Engineer: The surface this binder covers is a spread of loops and neighbouring helices on 3-oxoacyl-[acyl-carrier protein] reductase, an enzyme of fatty acid synthesis.

The target sequence is: MKKLANKVAVITGASKGIGAGIAKSLAAEGASVVVNYASAKAGADKVVAEIVANGGKAIAVQGNVSKAEDVTRLFAETAKAFGAVDILVNNAGVYKFGAIEQINEADFHHQFDTNVLGLLLATQGALKTFNEAGGSIINIGSIVSNVAPVGSSIYTATKGAVDAITHVLSKELGSRKIRVNSINPGMVETEGTHSAGFIGSDFQAEQERTAPLGRIGQPEDIALVAVFLASEESRWLTGETLLAGGGVR

The starting design, a helical minibinder of 71 residues, is: SEEIEAKAAELYVLFTELLEEAKEKGNKFVTEMVLWIMYNFFVLPNEDDPKEEVDSAEEMYKNSKELLDKQ

Predicted structure:
């Protein structure tokens, strides 16, 4: 039996990379999935087409999670297509690094508006139509909240906020039978033109040398954890911030 | 598009050269920062606007180079 049969999942920022991998894996386990994207329509349409070609159910819905009106429409379209929400994956995010002398207000607001406000708004939106039986909220964090790389003050702060929000909301939503956990990925290879120069490089070799499991991750490595956290197999896990980086911490 | 892909490939070369320069100069700050930029730009999904992502990476390259050139 498929682990997520008859479940409805919304994945924010799902047009490529980790978000797309999660959408496809949840659909492969029987969920009807909403592929959210802000501006990358072609990528989102491709994810939907792949799910449908494999016998799954999906739609793509445009929306910038940092905009309350977009979030309202995202969940209205979800309800119209598939009904009540069972699973929310807060994956939409942006980053920009700079030394403390180089940061600015615009970069601060951009990252916080997407990574933190957008997560909260998407969660609020999902809760209005969440299944009365409960379900699962999965926040995509990062190992940076543990590693604290130089030049990442804004980005790392947003991911630290995601960790804190995960803890708080797990307590608030427990009475609704809604679990709230995060996956904090380490280094994960993604598809796209950027990775063509990465594969086979000295950079990749150095990262693999330092990882206890001896390789960088693939989107499927994260997606399998998302399937577990979305399913009844993880019914006793809430408030957890799971490092998924092959042992890099 | 092919243009965006070509710019991303050019940035990979530029970041790789900057990383090696930072290592040669013993600049641990720029070395670490560039590694994490390359990780996010080439490995983690930045899912939304490919042109915006490339433009931001170009800006991060300039800022990283500026830091290295100062010390």
């Amino acid at each position: 039996m498929k682990k997520l049969a008859n479940k409805v999942a919304v994945i924010t920022g799902a047009s490529k990379g980790i978000g797309a991998g999660i959408a496809k894996s949840l659909a492969a386990e029987g969920a009807s999935v909403v592929v959210n994207y802000a501006s990358a329509k072609a990528g989102a349409d491709k994810v939907v087409a792949e799910i449908v070609a494999n016998g799954g159910k999906a739609i793509a819905v445009q929306g910038n999670v940092s905009k309350a009106e977009d979030v309202t429409r995202l969940f209205a379209e979800t309800a119209k297509a598939f009904g009540a929400v069972d699973i929310l994956v807060n994956n939409a995010g942006v980053y920009k690094f700079g030394a403390i002398e180089q940061i600015n207000e615009a970069d601060f607001h951009h990252q916080f508006d997407t990574n933190v406000l957008g997560l909260l708004l998407a969660t609020q939106g999902a809760l209005k139509t969440f299944n009365e039986a409960g379900g699962s909220i999965i926040n995509i964090g990062s190992i940076v909240s543990n590693v604290a790389p130089v030049g990442s003050s804004i980005y790392t702060a947003t991911k630290g906020a995601v960790d804190a929000i995960t803890h708080v909301l797990s307590k608030e939503l427990g009475s609704r039978k809604i679990r709230v956990n995060s996956i904090n990925p380490g280094m994960v290879e993604t598809e796209g033109t950027h990775s063509a120069g990465f594969i086979g490089s000295d950079f990749q070799a150095e990262q693999e040398r330092t990882a206890p499991l001896g390789r960088i991750g693939q989107p499927e490595d994260i997606a399998l954890v998302a399937v577990f956290l979305a399913s009844e197999e993880s019914r006793w896990l809430t408030g957890e911030t799971l490092l998924a980086g092959g042992g890099v911490r | 598009s092919e243009e965006i892909e070509a710019k991303a490939a050019e940035l990979y070369v530029l970041f790789t050269e900057l990383l090696e320069e930072a290592k040669e100069k013993g600049n641990k700050f720029v070395t670490e920062m560039v590694l994490w930029i390359m990780y996010n730009f080439f490995v983690l999904p930045n899912e939304d606007d490919p042109k915006e992502e490339v433009d931001s990476a170009e800006e991060m390259y300039k800022n990283s180079k500026e830091l290295l050139d100062k010390q």

Analyst: Every structure and binding outcome here is a prediction, with no measured affinity behind it. Each candidate adds one mutation to the running best, initially the starting design, and is compared with it.

Engineer: What does M33R do in the binder's second helix?

Analyst: Its predicted effect is strongly negative. Methionine rests against target F97, G98 and G151, whereas the arginine candidate cannot be placed on the target with confidence. Presumably this largely nonpolar patch offers nothing to offset burying a charge. Methionine stays.

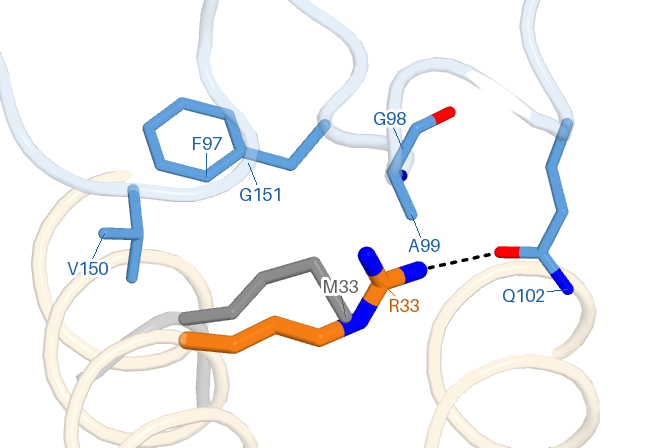
M33R near target F97, G98 and G151, with the old side chain in gray, the new one in orange and target residues in blue. Dashes in these pictures mark polar contacts in a single prediction; the text follows the consensus of the predictions, so the two can differ.

Engineer: And E5H, in the first helix?

Analyst: The predicted effect is neutral. Neither glutamate nor histidine keeps a lasting contact with the target, so there is probably little to gain or lose. The starting design remains the running best.

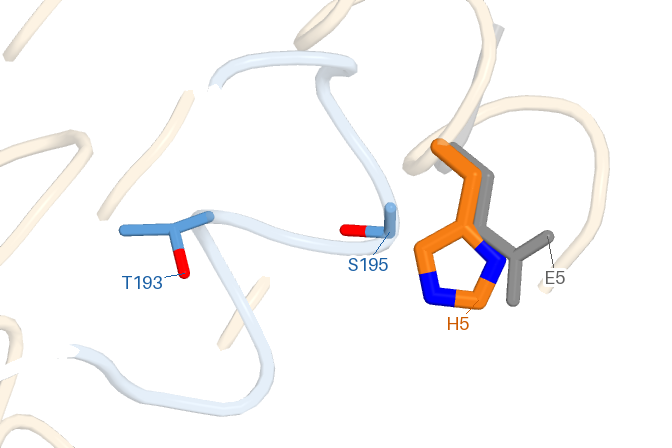
E5H shown with target T193 and S195.

Engineer: What about E47Y, in the loop after the second helix?

Analyst: This has a positive predicted effect. Glutamate lies against target A92. Tyrosine instead meets target V94 and Y95 and hydrogen bonds to the Y95 backbone, while its own backbone bonds to target K16. Nearby, binder L44 reaches target I18, and binder D48 gains hydrogen bonds to target S15 and S39, suggesting that the whole loop sits better. E47Y is carried forward.

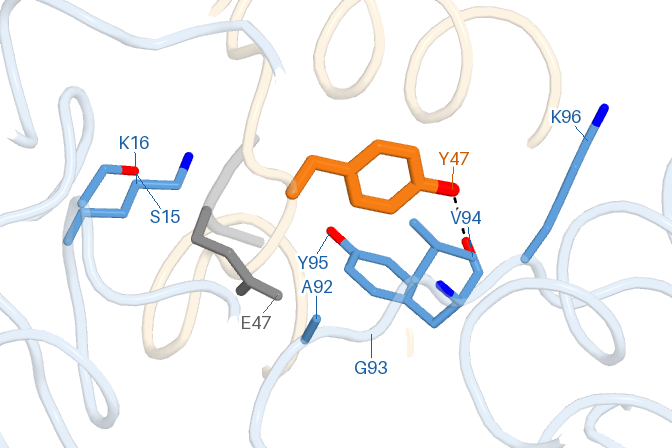
E47Y with target K16, A92, V94 and Y95.

Engineer: Suppose that tyrosine becomes glutamine, Y47Q.

Analyst: The prediction is essentially unchanged. Glutamine reproduces tyrosine's packing and hydrogen bonds, although some contacts shift elsewhere. An aromatic ring therefore seems dispensable here when another side chain can both pack and bond. The running best keeps Y47.

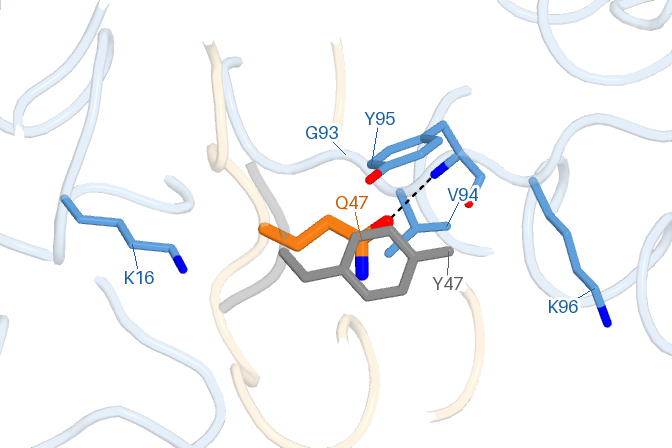
Y47Q beside target K16, V94 and Y95.

Engineer: How does L67H fare in the third helix?

Analyst: It comes out neutral in the prediction. Leucine touches target A99 and Q102, while histidine retains only A99. The leucine's contact with Q102 apparently contributes little, and the mutation is not kept.

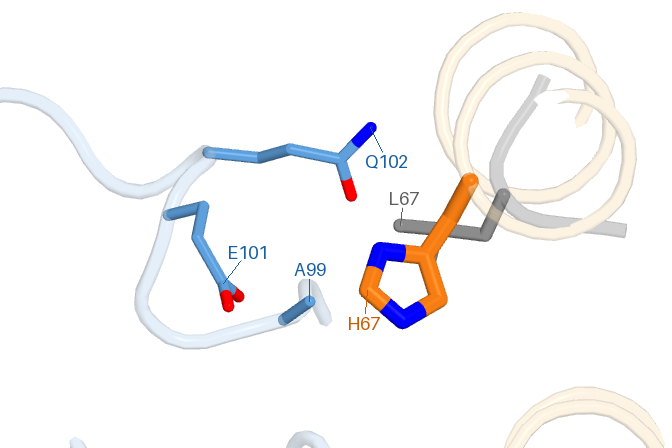
L67H near target A99 and Q102.

Engineer: Next door, E66K reverses a charge. What follows?

Analyst: No appreciable effect is predicted. Glutamate only grazes target Q102, and lysine finds no consistent partner, so the position is probably too peripheral for its charge to matter. E66 remains.

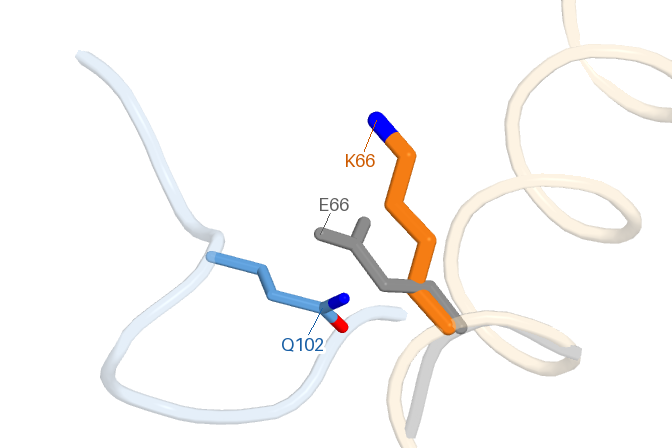
E66K shown with target Q102.

Engineer: Back in the binder's loop, what does N46H do?

Analyst: The predicted effect is neutral again. Asparagine brushes target K16, G93 and Y95, whereas histidine settles against Y95 and hydrogen bonds to target Y155. The contacts do not explain why this closer engagement brings no gain. Asparagine is retained.

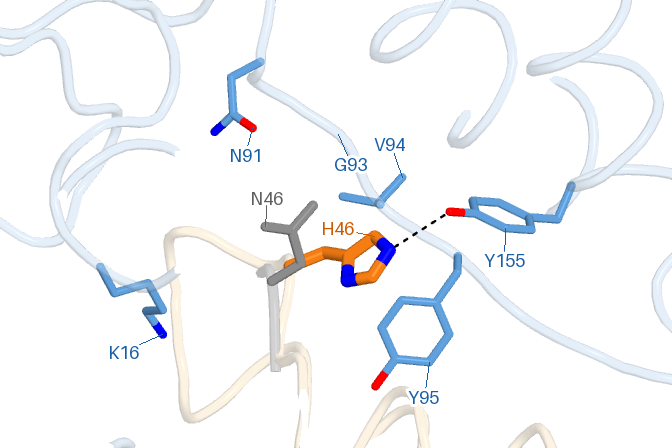
N46H among target K16, G93, Y95 and Y155.

Engineer: And V43F, at the end of the second helix?

Analyst: That candidate is predicted to be level with the running best. Valine contacts target E189 and F198, and its backbone hydrogen bonds with target T190. Phenylalanine exchanges these for packing against target M187, T193, F203 and I216. The gains and losses may cancel, and valine stays.

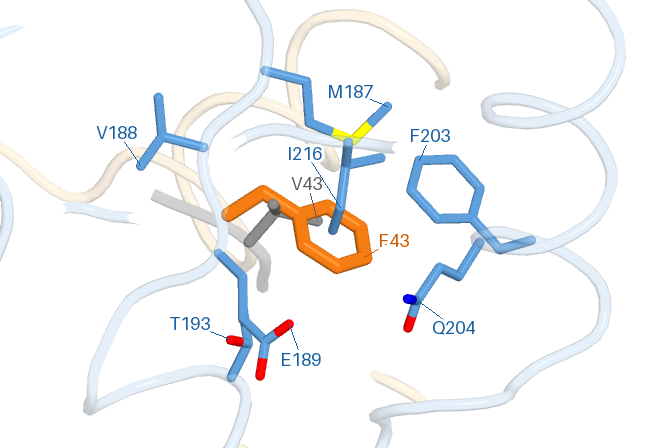
V43F with target M187, T193, F203 and I216.

Engineer: What happens with N40F, a turn earlier in that helix?

Analyst: Here the predicted effect is positive. Asparagine leans on target Y95 and bonds to it through the binder backbone. Phenylalanine preserves both interactions and extends to target F97 and Y155. A nonpolar ring plausibly suits this aromatic cluster better than a small amide. Elsewhere, binder Y39 gains a bond to the target V188 backbone, while binder E32 loses its bond to the target V150 backbone. N40F joins E47Y in the running best.

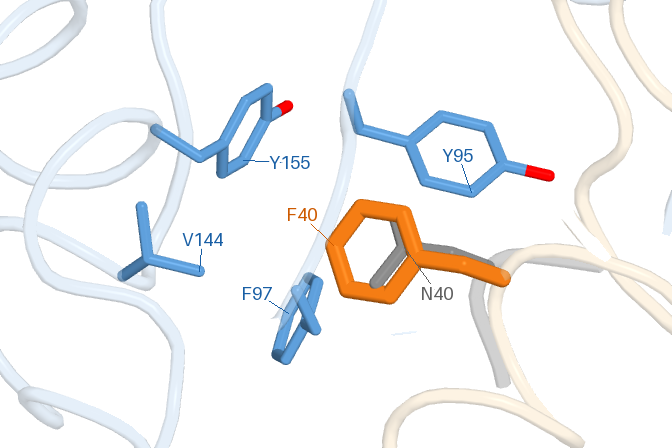
N40F among target Y95, F97 and Y155.

Engineer: On that background, what about Y47I in the loop?

Analyst: The predicted effect is negative. Isoleucine still lies against target V94 and Y95, and its backbone still bonds to target K16, but its hydrocarbon side chain cannot hydrogen bond to the Y95 backbone. Binder E53 also loses its packing against Y95. Tyrosine and glutamine both make the bond that isoleucine and the original glutamate lack, so that bond probably matters. Y47 stays.

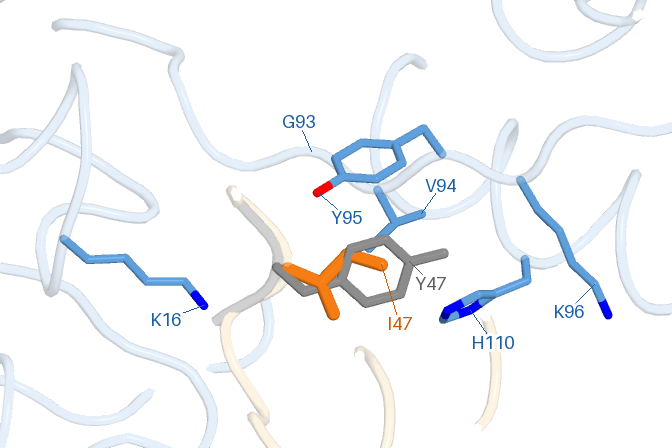
Y47I beside target K16, V94 and Y95.

Engineer: How about F42Q, in the second helix?

Analyst: A large negative effect is predicted. Phenylalanine sits against target H194, while glutamine shifts to target F198. Binder A8 also loses H194, and binder V43 loses its backbone-to-backbone bond with target T190, although other contacts form. The bulky ring may help seat this end of the helix in a way a flexible amide cannot. F42 is kept.

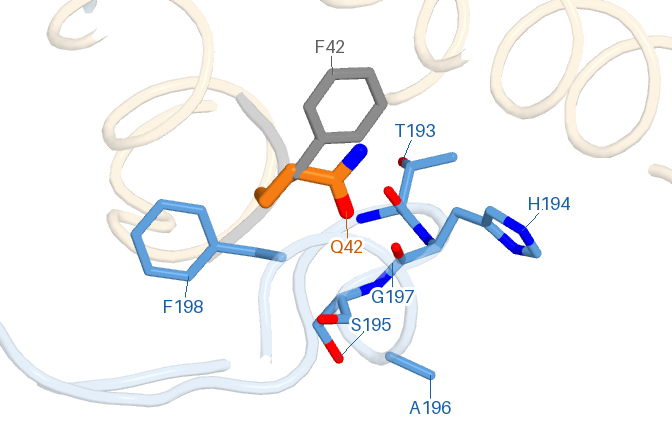
F42Q near target H194 and F198.

Engineer: What does L44S do at the start of the binder's loop?

Analyst: Its predicted effect is positive. Leucine touches target I18, whereas serine hydrogen bonds to the backbone of target V188, and binder P45 comes against target G192. A small hydroxyl side chain plausibly fits well beside exposed backbone. The gain comes even though binder A8 and F42 lose target H194 and binder Y12 loses target G197, so the H194 contact alone is unlikely to explain the value of F42. L44S is carried forward with E47Y and N40F.

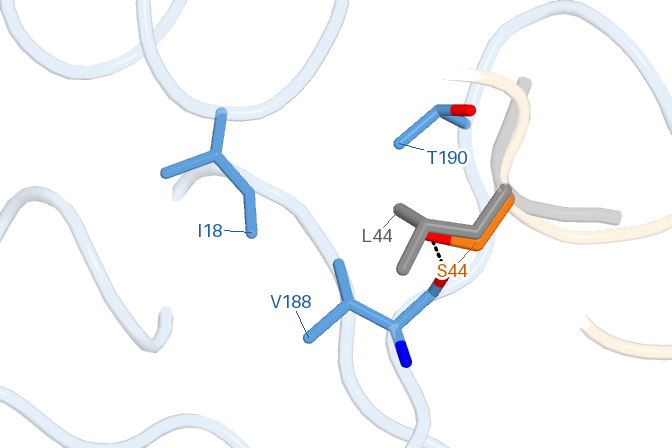
L44S with target I18, V188 and T190.

Engineer: Returning to the second helix, what about M33L?

Analyst: This is neutral in the prediction. In the running best, methionine contacts target G98 and G151, while leucine contacts target F97. Taken with M33R, that suggests nonpolar character matters more here than exact shape. Methionine remains.

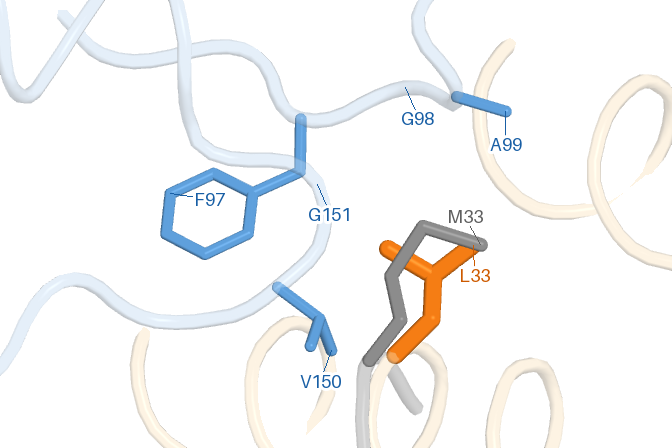
M33L near target F97, G98 and G151.

Engineer: And N46M in the loop?

Analyst: The predicted effect is negligible. Asparagine touches target Y95, and methionine spreads across target G93, V94, Y95 and Y155. Binder Y39 and F40 lose hydrogen bonds to target G186 and Y95 respectively, which may offset the added contacts. As with histidine, a larger footprint brings no advantage, so N46 stays.

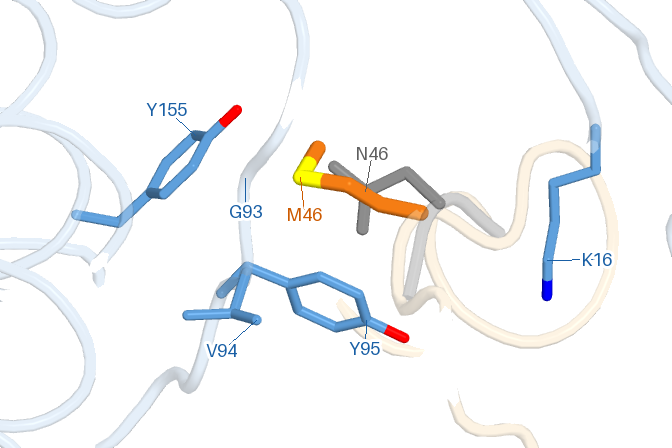
N46M among target G93, V94, Y95 and Y155.

Engineer: What comes of L35Y, in the second helix?

Analyst: The prediction hardly moves. Both side chains rest on target F203, and the tyrosine hydroxyl finds no bonding partner there. Either seems to supply enough nonpolar surface, and the running best keeps leucine.

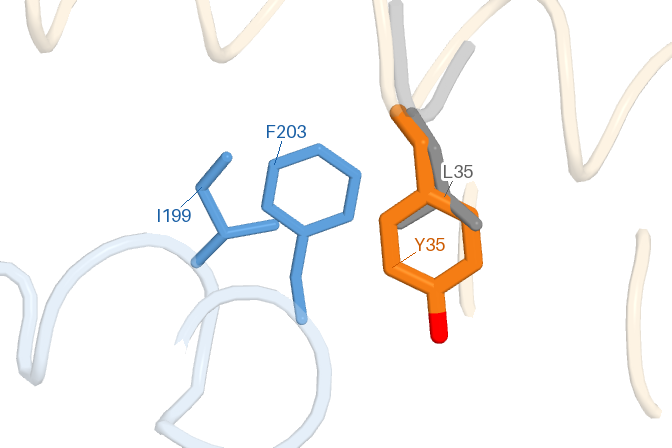
L35Y beside target I199 and F203.

Engineer: E59R reverses a charge in the third helix. How does it fare?

Analyst: Its predicted effect is neutral. Glutamate forms a salt bridge with target K96 but also sits near the negatively charged target D107. Arginine gives up the bridge and places a positive charge near K96. Relief of the repulsion from D107 may compensate, though the contacts do not fully explain the tie. E59 remains.

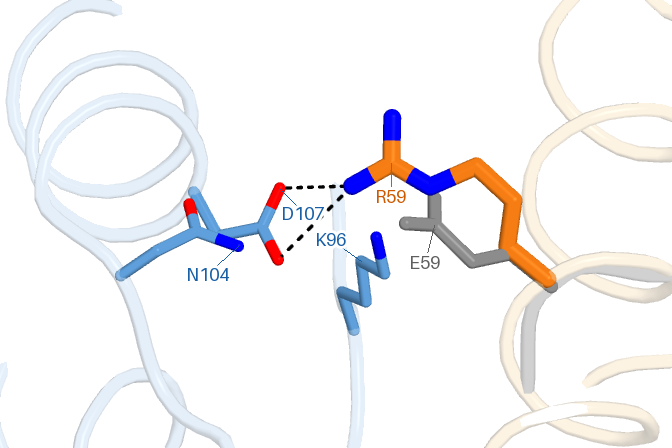
E59R with target K96 and D107.

Engineer: What about E52Y, earlier in that helix?

Analyst: The predicted effect is sharply negative. Glutamate hydrogen bonds to target H110, while tyrosine merely lies against it. Binder D48 also loses its bond to target S39, binder N46 its contact with target Y95, and binder Y39 its bond to target G186. The ring may both remove a useful polar link and displace the adjoining loop. Glutamate stays.

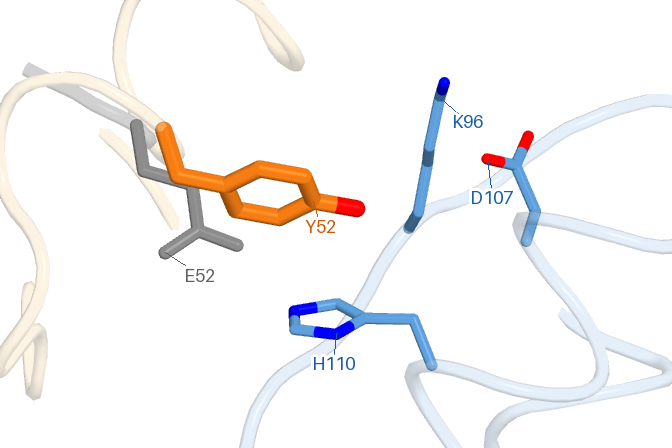
E52Y near target K96, D107 and H110.

Engineer: And D49H, in the binder's loop?

Analyst: That mutation has a negative predicted effect. Aspartate only skims target S39, while histidine presses against target A38, and binder D48 gains backbone bonds to S39. However, binder Y47 loses its bond to the target Y95 backbone, binder N46 leaves Y95, and binder Y39 loses its bond to target G186. The loop may be drawn toward one patch at the expense of another. D49 is retained.

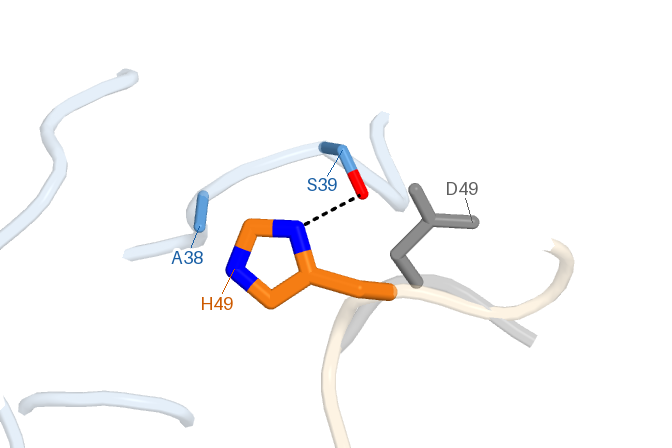
D49H beside target A38 and S39.

Engineer: Which candidate is best overall?

Analyst: The one carrying N40F, L44S and E47Y. Their combined predicted effect relative to the start is strongly positive, and the interface is modelled with confidence.

Its sequence is: SEEIEAKAAELYVLFTELLEEAKEKGNKFVTEMVLWIMYFFFVSPNYDDPKEEVDSAEEMYKNSKELLDKQ

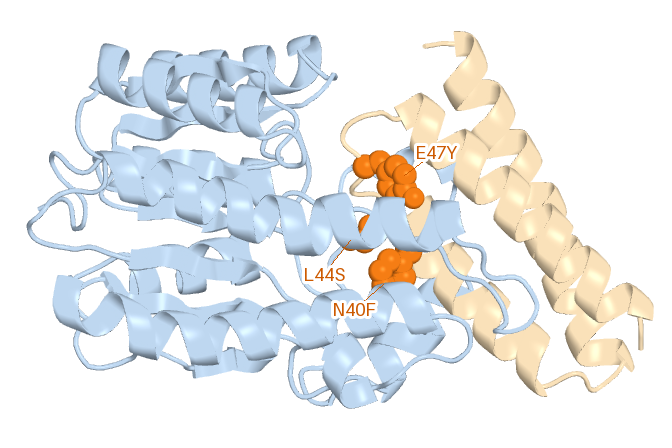
The whole final complex, with the target in pale blue, the binder in pale orange and the side chains changed by N40F, L44S and E47Y as orange spheres.

Engineer: So what does this target want from a binder?

Analyst: The predictions favor a largely nonpolar second helix followed by a loop that makes hydrogen bonds. On the helix, binder position 40 does well with an aromatic ring among target Y95, F97 and Y155, position 42 prefers phenylalanine to glutamine, and position 33 accepts methionine or leucine. Binder W36 and Y39 also lie in the interface, against target M187, though no candidate tests them.

In the binder's loop, the predictions favor a small hydroxyl side chain at 44 for the target V188 backbone, and a side chain at 47, tyrosine or glutamine, that both packs and bonds to the target Y95 backbone. Aspartate is preferred to histidine at 49, and glutamate at 52 links the third helix to target H110.

They disfavor arginine at binder position 33, a side chain unable to hydrogen bond at 47, and the rings tried at 49 and 52. The substitutions at binder positions 5, 35, 43, 46, 59, 66 and 67 make little difference, even when they add contacts, so new packing is best judged together with the hydrogen bonds it preserves or displaces.